Nanobody designs against an SCP2 domain-containing protein from Candidatus Lokiarchaeota archaeon

Target sequence: MVDMKLASEVKGLRDKGFGDDPKLVLKIFELMKQASAEIDDLQEELEDIDEFVGQMVVEDKDFKWWVKIGDGTFDYGEGESSDPSFTMSGNWETMGGLMSGEMIN

Starting nanobody, numbered sequentially along the chain rather than by an antibody scheme: EVQLVESGGGLVQPGGSLRLSCAASGYTSSINVMGWYRQAPGKGREFVAAIFNTGITVYADSVKGRFTISRDNSKNTVYLQMNSLRAEDTAVYYCAAALSPVFIPFYWGQGTQVTVSS

This is the structural model for those sequences.
Amino acid sequence: MVDMKLASEVKGLRDKGFGDDPKLVLKIFELMKQASAEIDDLQEELEDIDEFVGQMVVEDKDFKWWVKIGDGTFDYGEGESSDPSFTMSGNWETMGGLMSGEMIN
Amino acid sequence: EVQLVESGGGLVQPGGSLRLSCAASGYTSSINVMGWYRQAPGKGREFVAAIFNTGITVYADSVKGRFTISRDNSKNTVYLQMNSLRAEDTAVYYCAAALSPVFIPFYWGQGTQVTVSS
């Protein structure tokens, strides 16, 4: 069940940014996890994708998170994953801008 | 209402190079990330590379150092330069686009075949 309060909160975070609190990016991933469990088209796509794990590292905030996508699942967590398919690192300005969907160009 | 059209696939010998193109049309301003997945026979779609609307790129470890993704914003076109190709790179390559920074594609292209064979 998608939490509509969370959905509204994520929209606000994407519009205004995350300030100095990188943990707020996890709300985007929680919303996607809820949506993937509720939306048949998303579930079907996740079954067609081979599982991969992305590791994200915020270098200047001592904050990390991972995402796992595919083989019928979407999952995420704070911290390090054991076998990432890729790692993405950057300072918070860069990583926060990425998560808000802000266009550089 | 986004359309993605791939081109540039073909047959190449091991060690060779190919450049794939993906032209996006329609309401492209909603796209947060574009990229490539590939599918070998009997397998699922494997993530290859992505480029975010911020310009940041990510690569699966299996292609890092050999493949380069890039974007020409004036043409809404994403490229995948594939160098040092190997037999295991043989697959149908799909352009994909997502409407969020989480790269679960919302749009897919038709696919373009890449075959690496001696």

Nothing here was tested at the bench, so every structure and every effect on binding is a computed prediction.

Design 1. The swap F52Y, in the binder's CDR2, is expected to hurt relative to the starting nanobody. Phenylalanine here lies against the target's M88 and L98, and tyrosine keeps both partners, while the binder's W108 picks up the target's I49. No lost contact explains the setback. One possibility is that the added hydroxyl, which finds no hydrogen bond to the target, is a liability beside two nonpolar side chains. The starting nanobody remains the running best.

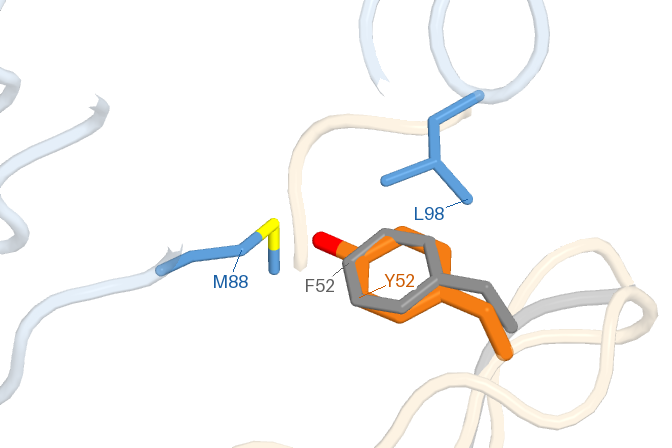
F52Y beside the target's M88 and L98, with the old side chain in gray, the new one in orange and target residues in blue. These views use one predicted model apiece and draw its polar contacts as dashes; the description keeps to bonds found in a majority of the models.

Design 2. P105D, in CDR3, is expected to help. The proline only grazes the target's E45 and I49, whereas the aspartate rests against L42 and hydrogen-bonds to E45 through its backbone. Neighboring residues gain too: the binder's F103 meets the target's I69 and F86, and the binder's I104 meets L46. The new carboxylate is close to the like charge of E45, so the benefit probably comes from removing proline, which frees a backbone NH and may let the loop settle against this helical stretch. This becomes the running best.

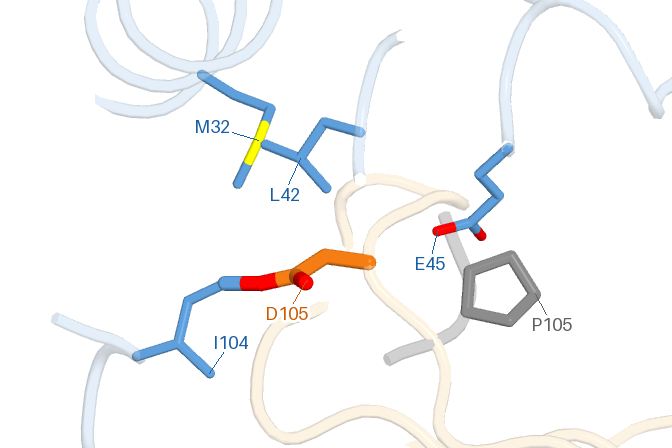
P105D near the target's M32, L42 and E45, with the earlier binder overlaid on the new pose.

Design 3. Two CDR3 swaps, V102F and F103M, are together expected to help. Valine at 102 reaches the target's F29 and M32, and the larger ring adds I28 and M99, covering more nonpolar helix surface. Methionine at 103 keeps the target's F52 and F86 but gives up I69. The binder's F106 now leans on the target's E45, and W108 hydrogen-bonds to it, while the binder's T54, I56 and I104 lose the target's L98, T94 and M32, respectively. The wider reach at 102 is a plausible cause, though neither swap is tested alone. Both are carried into the new running best.

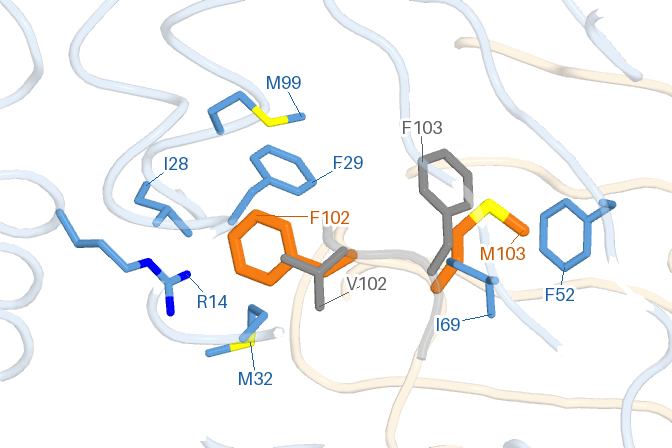
V102F and F103M among the target's I28, F29, M32, F52, I69 and M99.

Design 4. S29A and N32M in CDR1, combined with F106E in CDR3, are expected to hurt badly. The binder's new A29 brushes the target's I104, and its M32 lies against that same residue near the target's C-terminus. Meanwhile position 106 loses both its packing and its backbone hydrogen bond with the target's E45. The binder's F102, I104 and D105 also let go of the target's M99, L46 and L42, respectively. A second acid beside D105 may be repelled by E45 and loosen the loop, but the three swaps cannot be separated. None is kept.

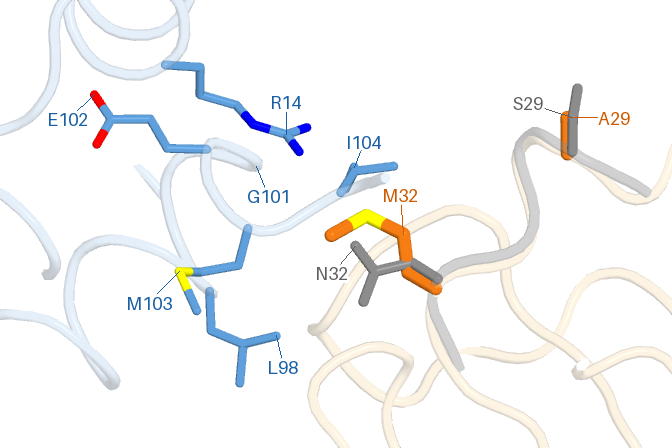
N32M and S29A with the target's L98, G101, M103 and I104.

Design 5. On its own, the CDR3 swap I104E is expected to hurt severely. In the running best, this isoleucine sits against the target's L46, on a helix, and F74, on a strand. With glutamate, the model cannot place the binder reliably, so there are no new contacts to read. The likely problem is the cost of putting a charge among nonpolar side chains, with the target's acidic E45 also nearby. Isoleucine stays.

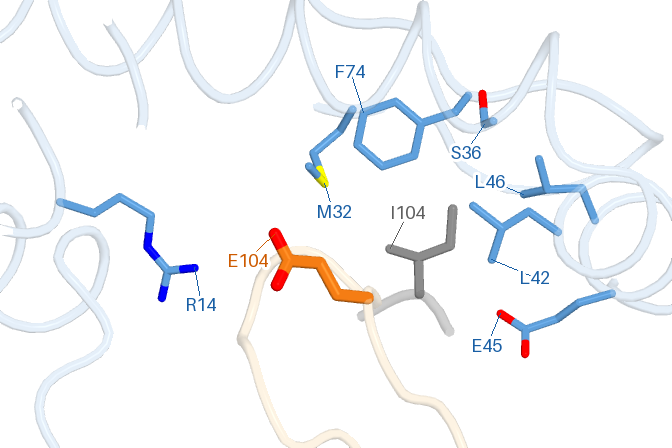
I104E overlaid on the earlier design's pose, near the target's E45, L46 and F74.

Design 6. The CDR3 pair I104N and D105S is expected to hurt a great deal. Asparagine retains the target's F74 but loses L46. Serine makes only glancing contact with the target's L42 and E45, without the backbone hydrogen bond, and the binder's T54 regains the target's L98. A polar residue at 104 may be a poor fit even when uncharged, although the change at 105 could share the blame. Design 3 is still the running best.

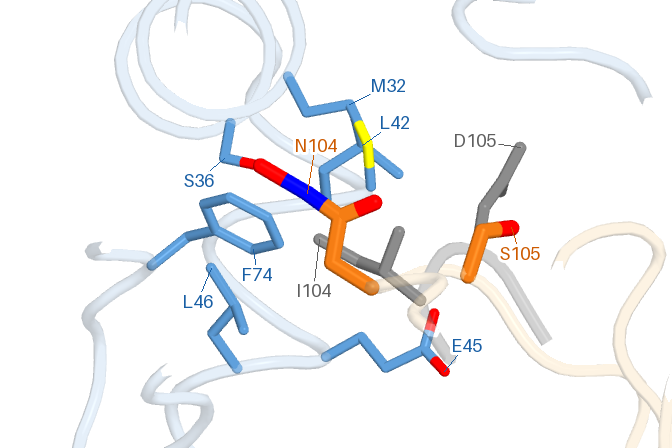
I104N and D105S facing the target's L42, E45, L46 and F74.

Design 7. F102Y, in CDR3, is expected to make little difference. Tyrosine covers the same target residues as phenylalanine, I28, F29, M32 and M99, and adds a hydrogen bond to the backbone of M99. Unlike the hydroxyl tried at binder position 52, this one has a partner, which may just repay the cost of taking it out of water. The running best keeps phenylalanine.

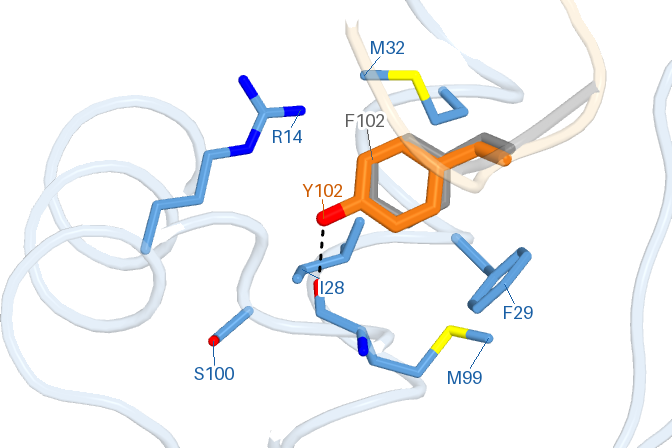
F102Y with the target's I28, F29, M32 and M99.

Design 8. With S30K in CDR1 and F102L in CDR3, predicted binding stays about level. Neither serine nor lysine at 30 makes lasting contact with the target. Leucine at 102 holds the target's I28, F29 and M32 but falls short of M99. The binder's T54 and I104 regain the target's L98 and M32, while W108 loses its hydrogen bond to E45. It appears that a sizeable aliphatic side chain can stand in for the ring at 102. Neither swap is carried forward.

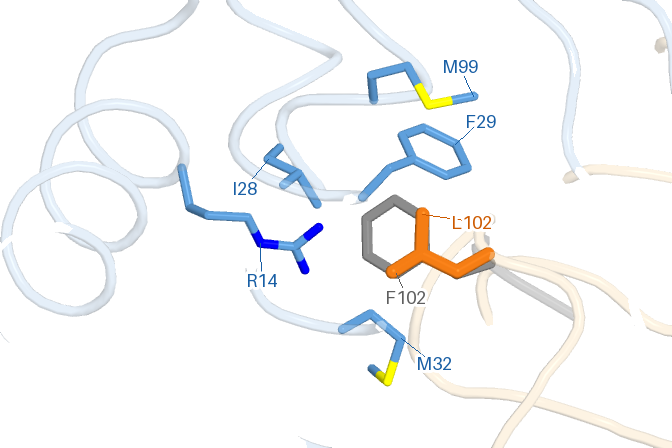
F102L with the target's I28, F29, M32 and M99.

Design 9. N53D in CDR2, together with F102V and M103I in CDR3, is expected to hurt heavily. Position 53 loses its slight touch on the target's L98. Valine at 102 leaves all four of the ring's partners and lies against the target's R14 instead, and isoleucine at 103 no longer reaches the target's F52 or F86. The binder's P101, I104 and D105 lose the target's L98, L46 and L42, with only I56 and I104 making new contacts, to L98 and M32. Valine does fit the patch in the starting nanobody, so the displacement may reflect the combination, perhaps two adjacent beta-branched residues constraining the loop. All three swaps are dropped.

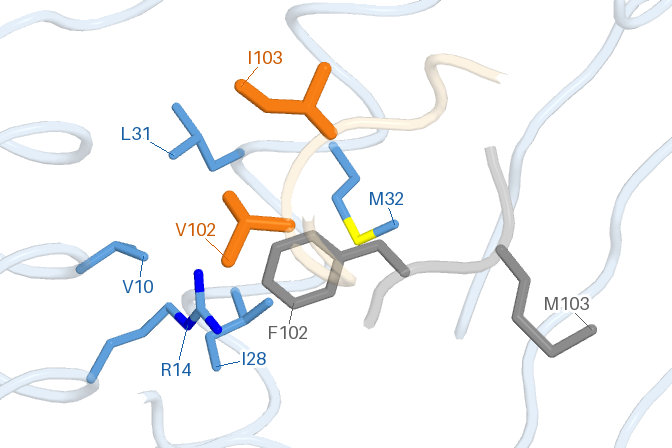
F102V and M103I near the target's R14, I28 and M32, with the earlier binder overlaid on the new pose.

Design 10. The CDR2 swap T54I is expected neither to help nor to hurt. Threonine just skims the target's L98, while isoleucine rests on both L98 and the target's I104. The chemistry matches, yet the extra nonpolar contact brings no predicted gain, perhaps because it lies at the rim of the interface. The running best is unchanged.

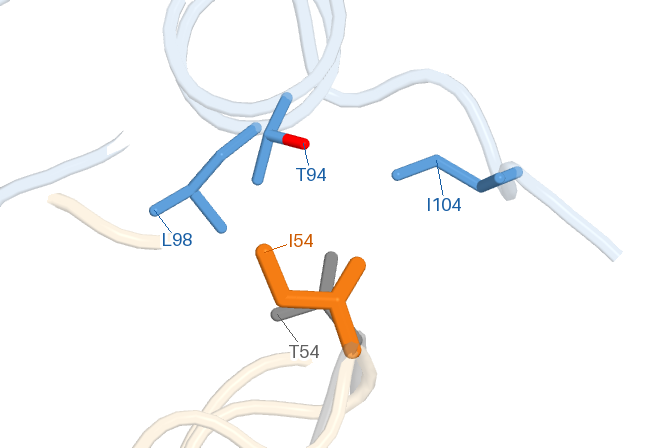
T54I beside the target's T94, L98 and I104.

Design 11. Making F102N and I104L together in CDR3 is expected to hurt sharply. The original side chains cover the target's I28, F29, M32 and M99 from position 102, and L46 and F74 from position 104. The variant yields no trustworthy placement on the target. A small polar amide seems ill suited to the greasy patch at 102, and leucine changes the shape at 104, but this design cannot show whether leucine alone would be tolerated. Both swaps are discarded.

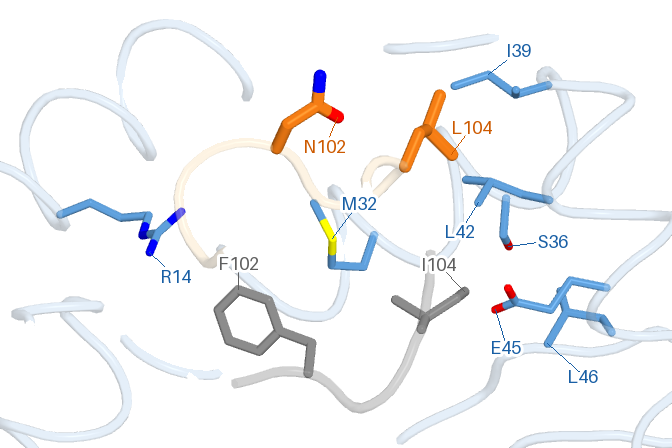
F102N and I104L overlaid on the earlier design's pose, near the target's R14, M32, L42 and L46.

Design 12. No real change is expected from S30H and I31Y, both in CDR1. Neither position engages the target consistently, before or after. The bulkier side chains are presumably tolerated because this part of the loop lies outside the interface. They are not adopted.

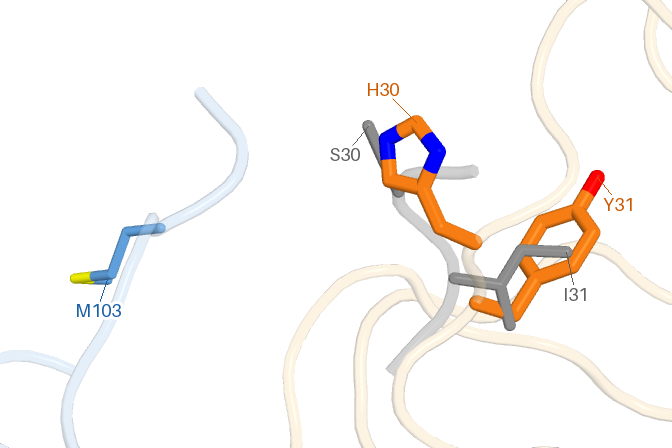
S30H and I31Y, shown with the target's M103.

Design 13. I31V, also in CDR1, is expected to leave binding much as it is. Valine, like isoleucine, stays clear of the target, so removing one carbon has no contact to disturb. Design 3 remains the running best.

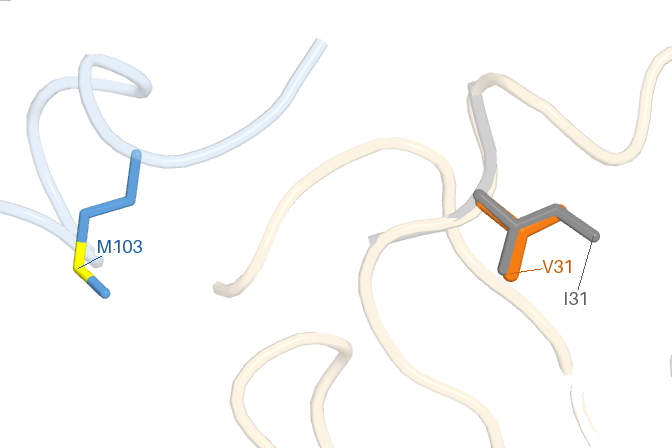
I31V, shown with the target's M103.

Design 14. The CDR3 swap M103L is expected to be neutral. Leucine meets the same two strand residues as methionine, the target's F52 and F86. These aromatic rings seem to accept either nonpolar side chain, with no special need for sulfur. Methionine stays in the running best.

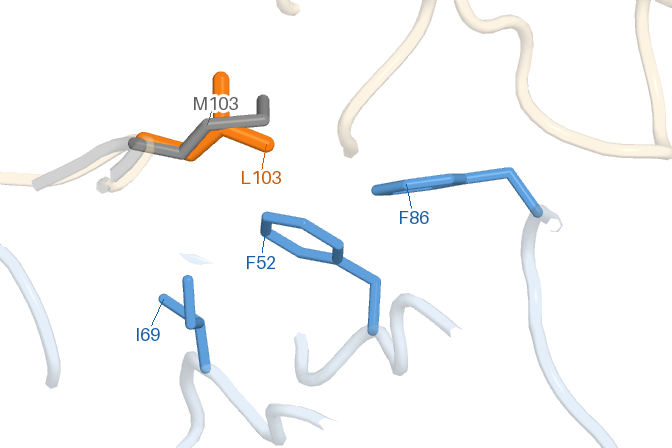
M103L with the target's F52, I69 and F86.

Design 15. N32S in CDR1, with P101E and F102Y in CDR3, is expected to hurt greatly. In the running best, N32 lightly touches the target's L98 and G101, and P101 sits against L98 and M99. After the swaps, the model finds no dependable binding position. F102Y is neutral alone, so suspicion falls on the other two, especially P101E, which trades a rigid nonpolar ring for a flexible acid against a hydrophobic helix surface. That remains an inference, and none of the swaps is kept.

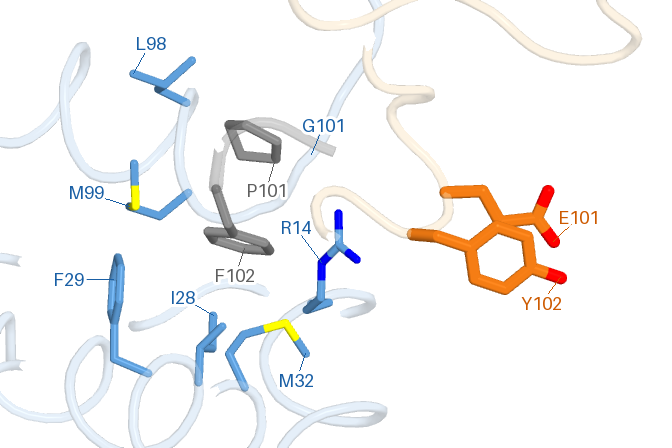
F102Y and P101E overlaid on the earlier design's pose, near the target's I28, M32, L98 and M99.

Design 16. T54V and Y59V in CDR2, with F102Y in CDR3, are expected to help. Both valines make only the faint contacts their predecessors did, 54 with the target's L98 and 59 with S85 and F86. Tyrosine at 102 keeps the target's I28, M32 and M99 and hydrogen-bonds to the M99 backbone, though F29 drops away. The binder's framework R45 gains the target's I49. Since F102Y alone is neutral, the valines probably contribute, separately or in combination with it, but the contacts do not show how. All three swaps enter the new running best.

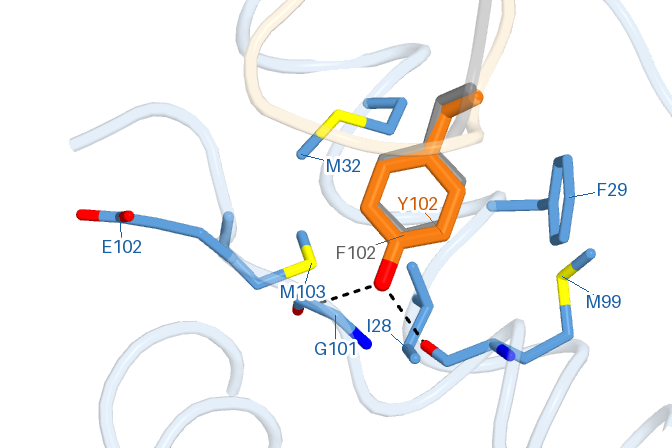
F102Y with the target's I28, F29, M32 and M99.

Design 17. N32D in CDR1 and S100L in CDR3 are expected to hurt substantially. The aspartate forms a salt bridge with the target's R14, and position 100, previously out of contact, hydrogen-bonds to R14 through its backbone. However, the binder moves on the target, and its R45, P101 and Y102 lose the target's I49, L98 and I28, respectively. The new polar links apparently cannot make up for the disturbed nonpolar packing. Design 16 stays the running best.

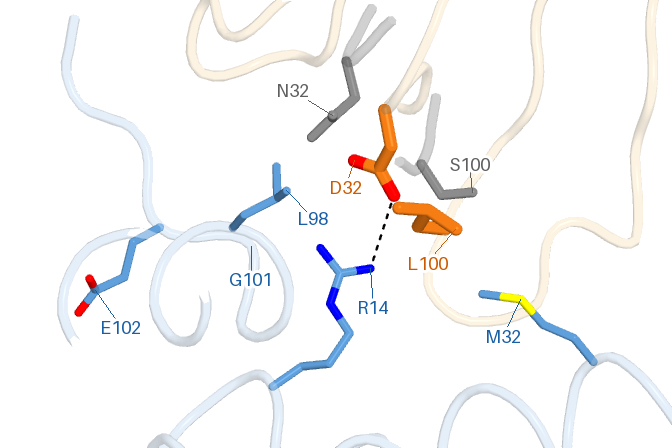
N32D and S100L with the target's R14, M32, L98 and G101.

Design 18. The CDR3 swaps S100G and I104F are expected to hurt by a wide margin. Position 100 touches nothing consistently as either residue. Phenylalanine at 104 abandons the target's L46 and F74 for M32, A35 and L42, and the binder sits differently. Its P101 hydrogen-bonds through the backbone to the target's R14, Y102 turns to V10 and R14, and the same three contacts are lost as in design 17. The ring may be too large for the isoleucine's site, or glycine may make the loop too flexible. Neither swap is retained.

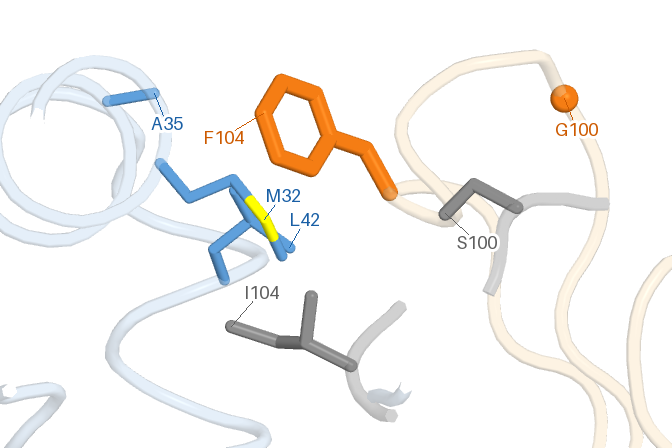
I104F and S100G near the target's M32, A35 and L42, with the earlier binder overlaid on the new pose.

Design 16 is the best overall. It differs from the start by T54V, Y59V, V102Y, F103M and P105D, is expected to bind far better, and has a confidently modelled interface.

Final sequence: EVQLVESGGGLVQPGGSLRLSCAASGYTSSINVMGWYRQAPGKGREFVAAIFNVGITVVADSVKGRFTISRDNSKNTVYLQMNSLRAEDTAVYYCAAALSPYMIDFYWGQGTQVTVSS

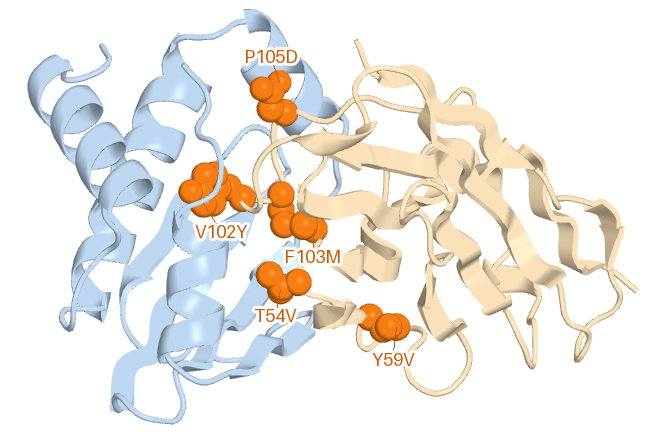
The final complex, with the target in pale blue, the binder in pale orange and the side chains that differ from the start as orange spheres.

Against this target, the predictions favor a largely nonpolar CDR3 across binder positions 101 to 104. Proline at 101 rests on the target's L98. Position 102 does well with tyrosine, phenylalanine or leucine against the target's I28 and M32, and 103 with methionine or leucine against the target's F52. Isoleucine is the safe choice at 104, facing the target's L46 and F74: every design that replaces it is expected to hurt badly, though only glutamate is tested alone. Aspartate is favored over proline at 105, where it joins the binder's F106 and W108 in hydrogen bonding to the target's E45.

The rest of the modelled interface comes from CDR2 and the framework. The binder's Y37, F47, F52, I56 and V58 cover the target's I49, F52, F86 and M88, with phenylalanine preferred to tyrosine at binder position 52. The backbones of G44, R45 and D61 hydrogen-bond to the target's D48, D50 and S85. These framework contacts are never varied, so their importance is inferred from the structure. Valines at binder positions 54 and 59 are worth keeping as part of their combination, while 30 and 31 tolerate the changes tried. The predictions argue against an acid at 104 and, less directly, against acids at 101 or 106, a small polar residue at 102, and changes that draw CDR3 toward the target's R14 at the expense of its hydrophobic contacts.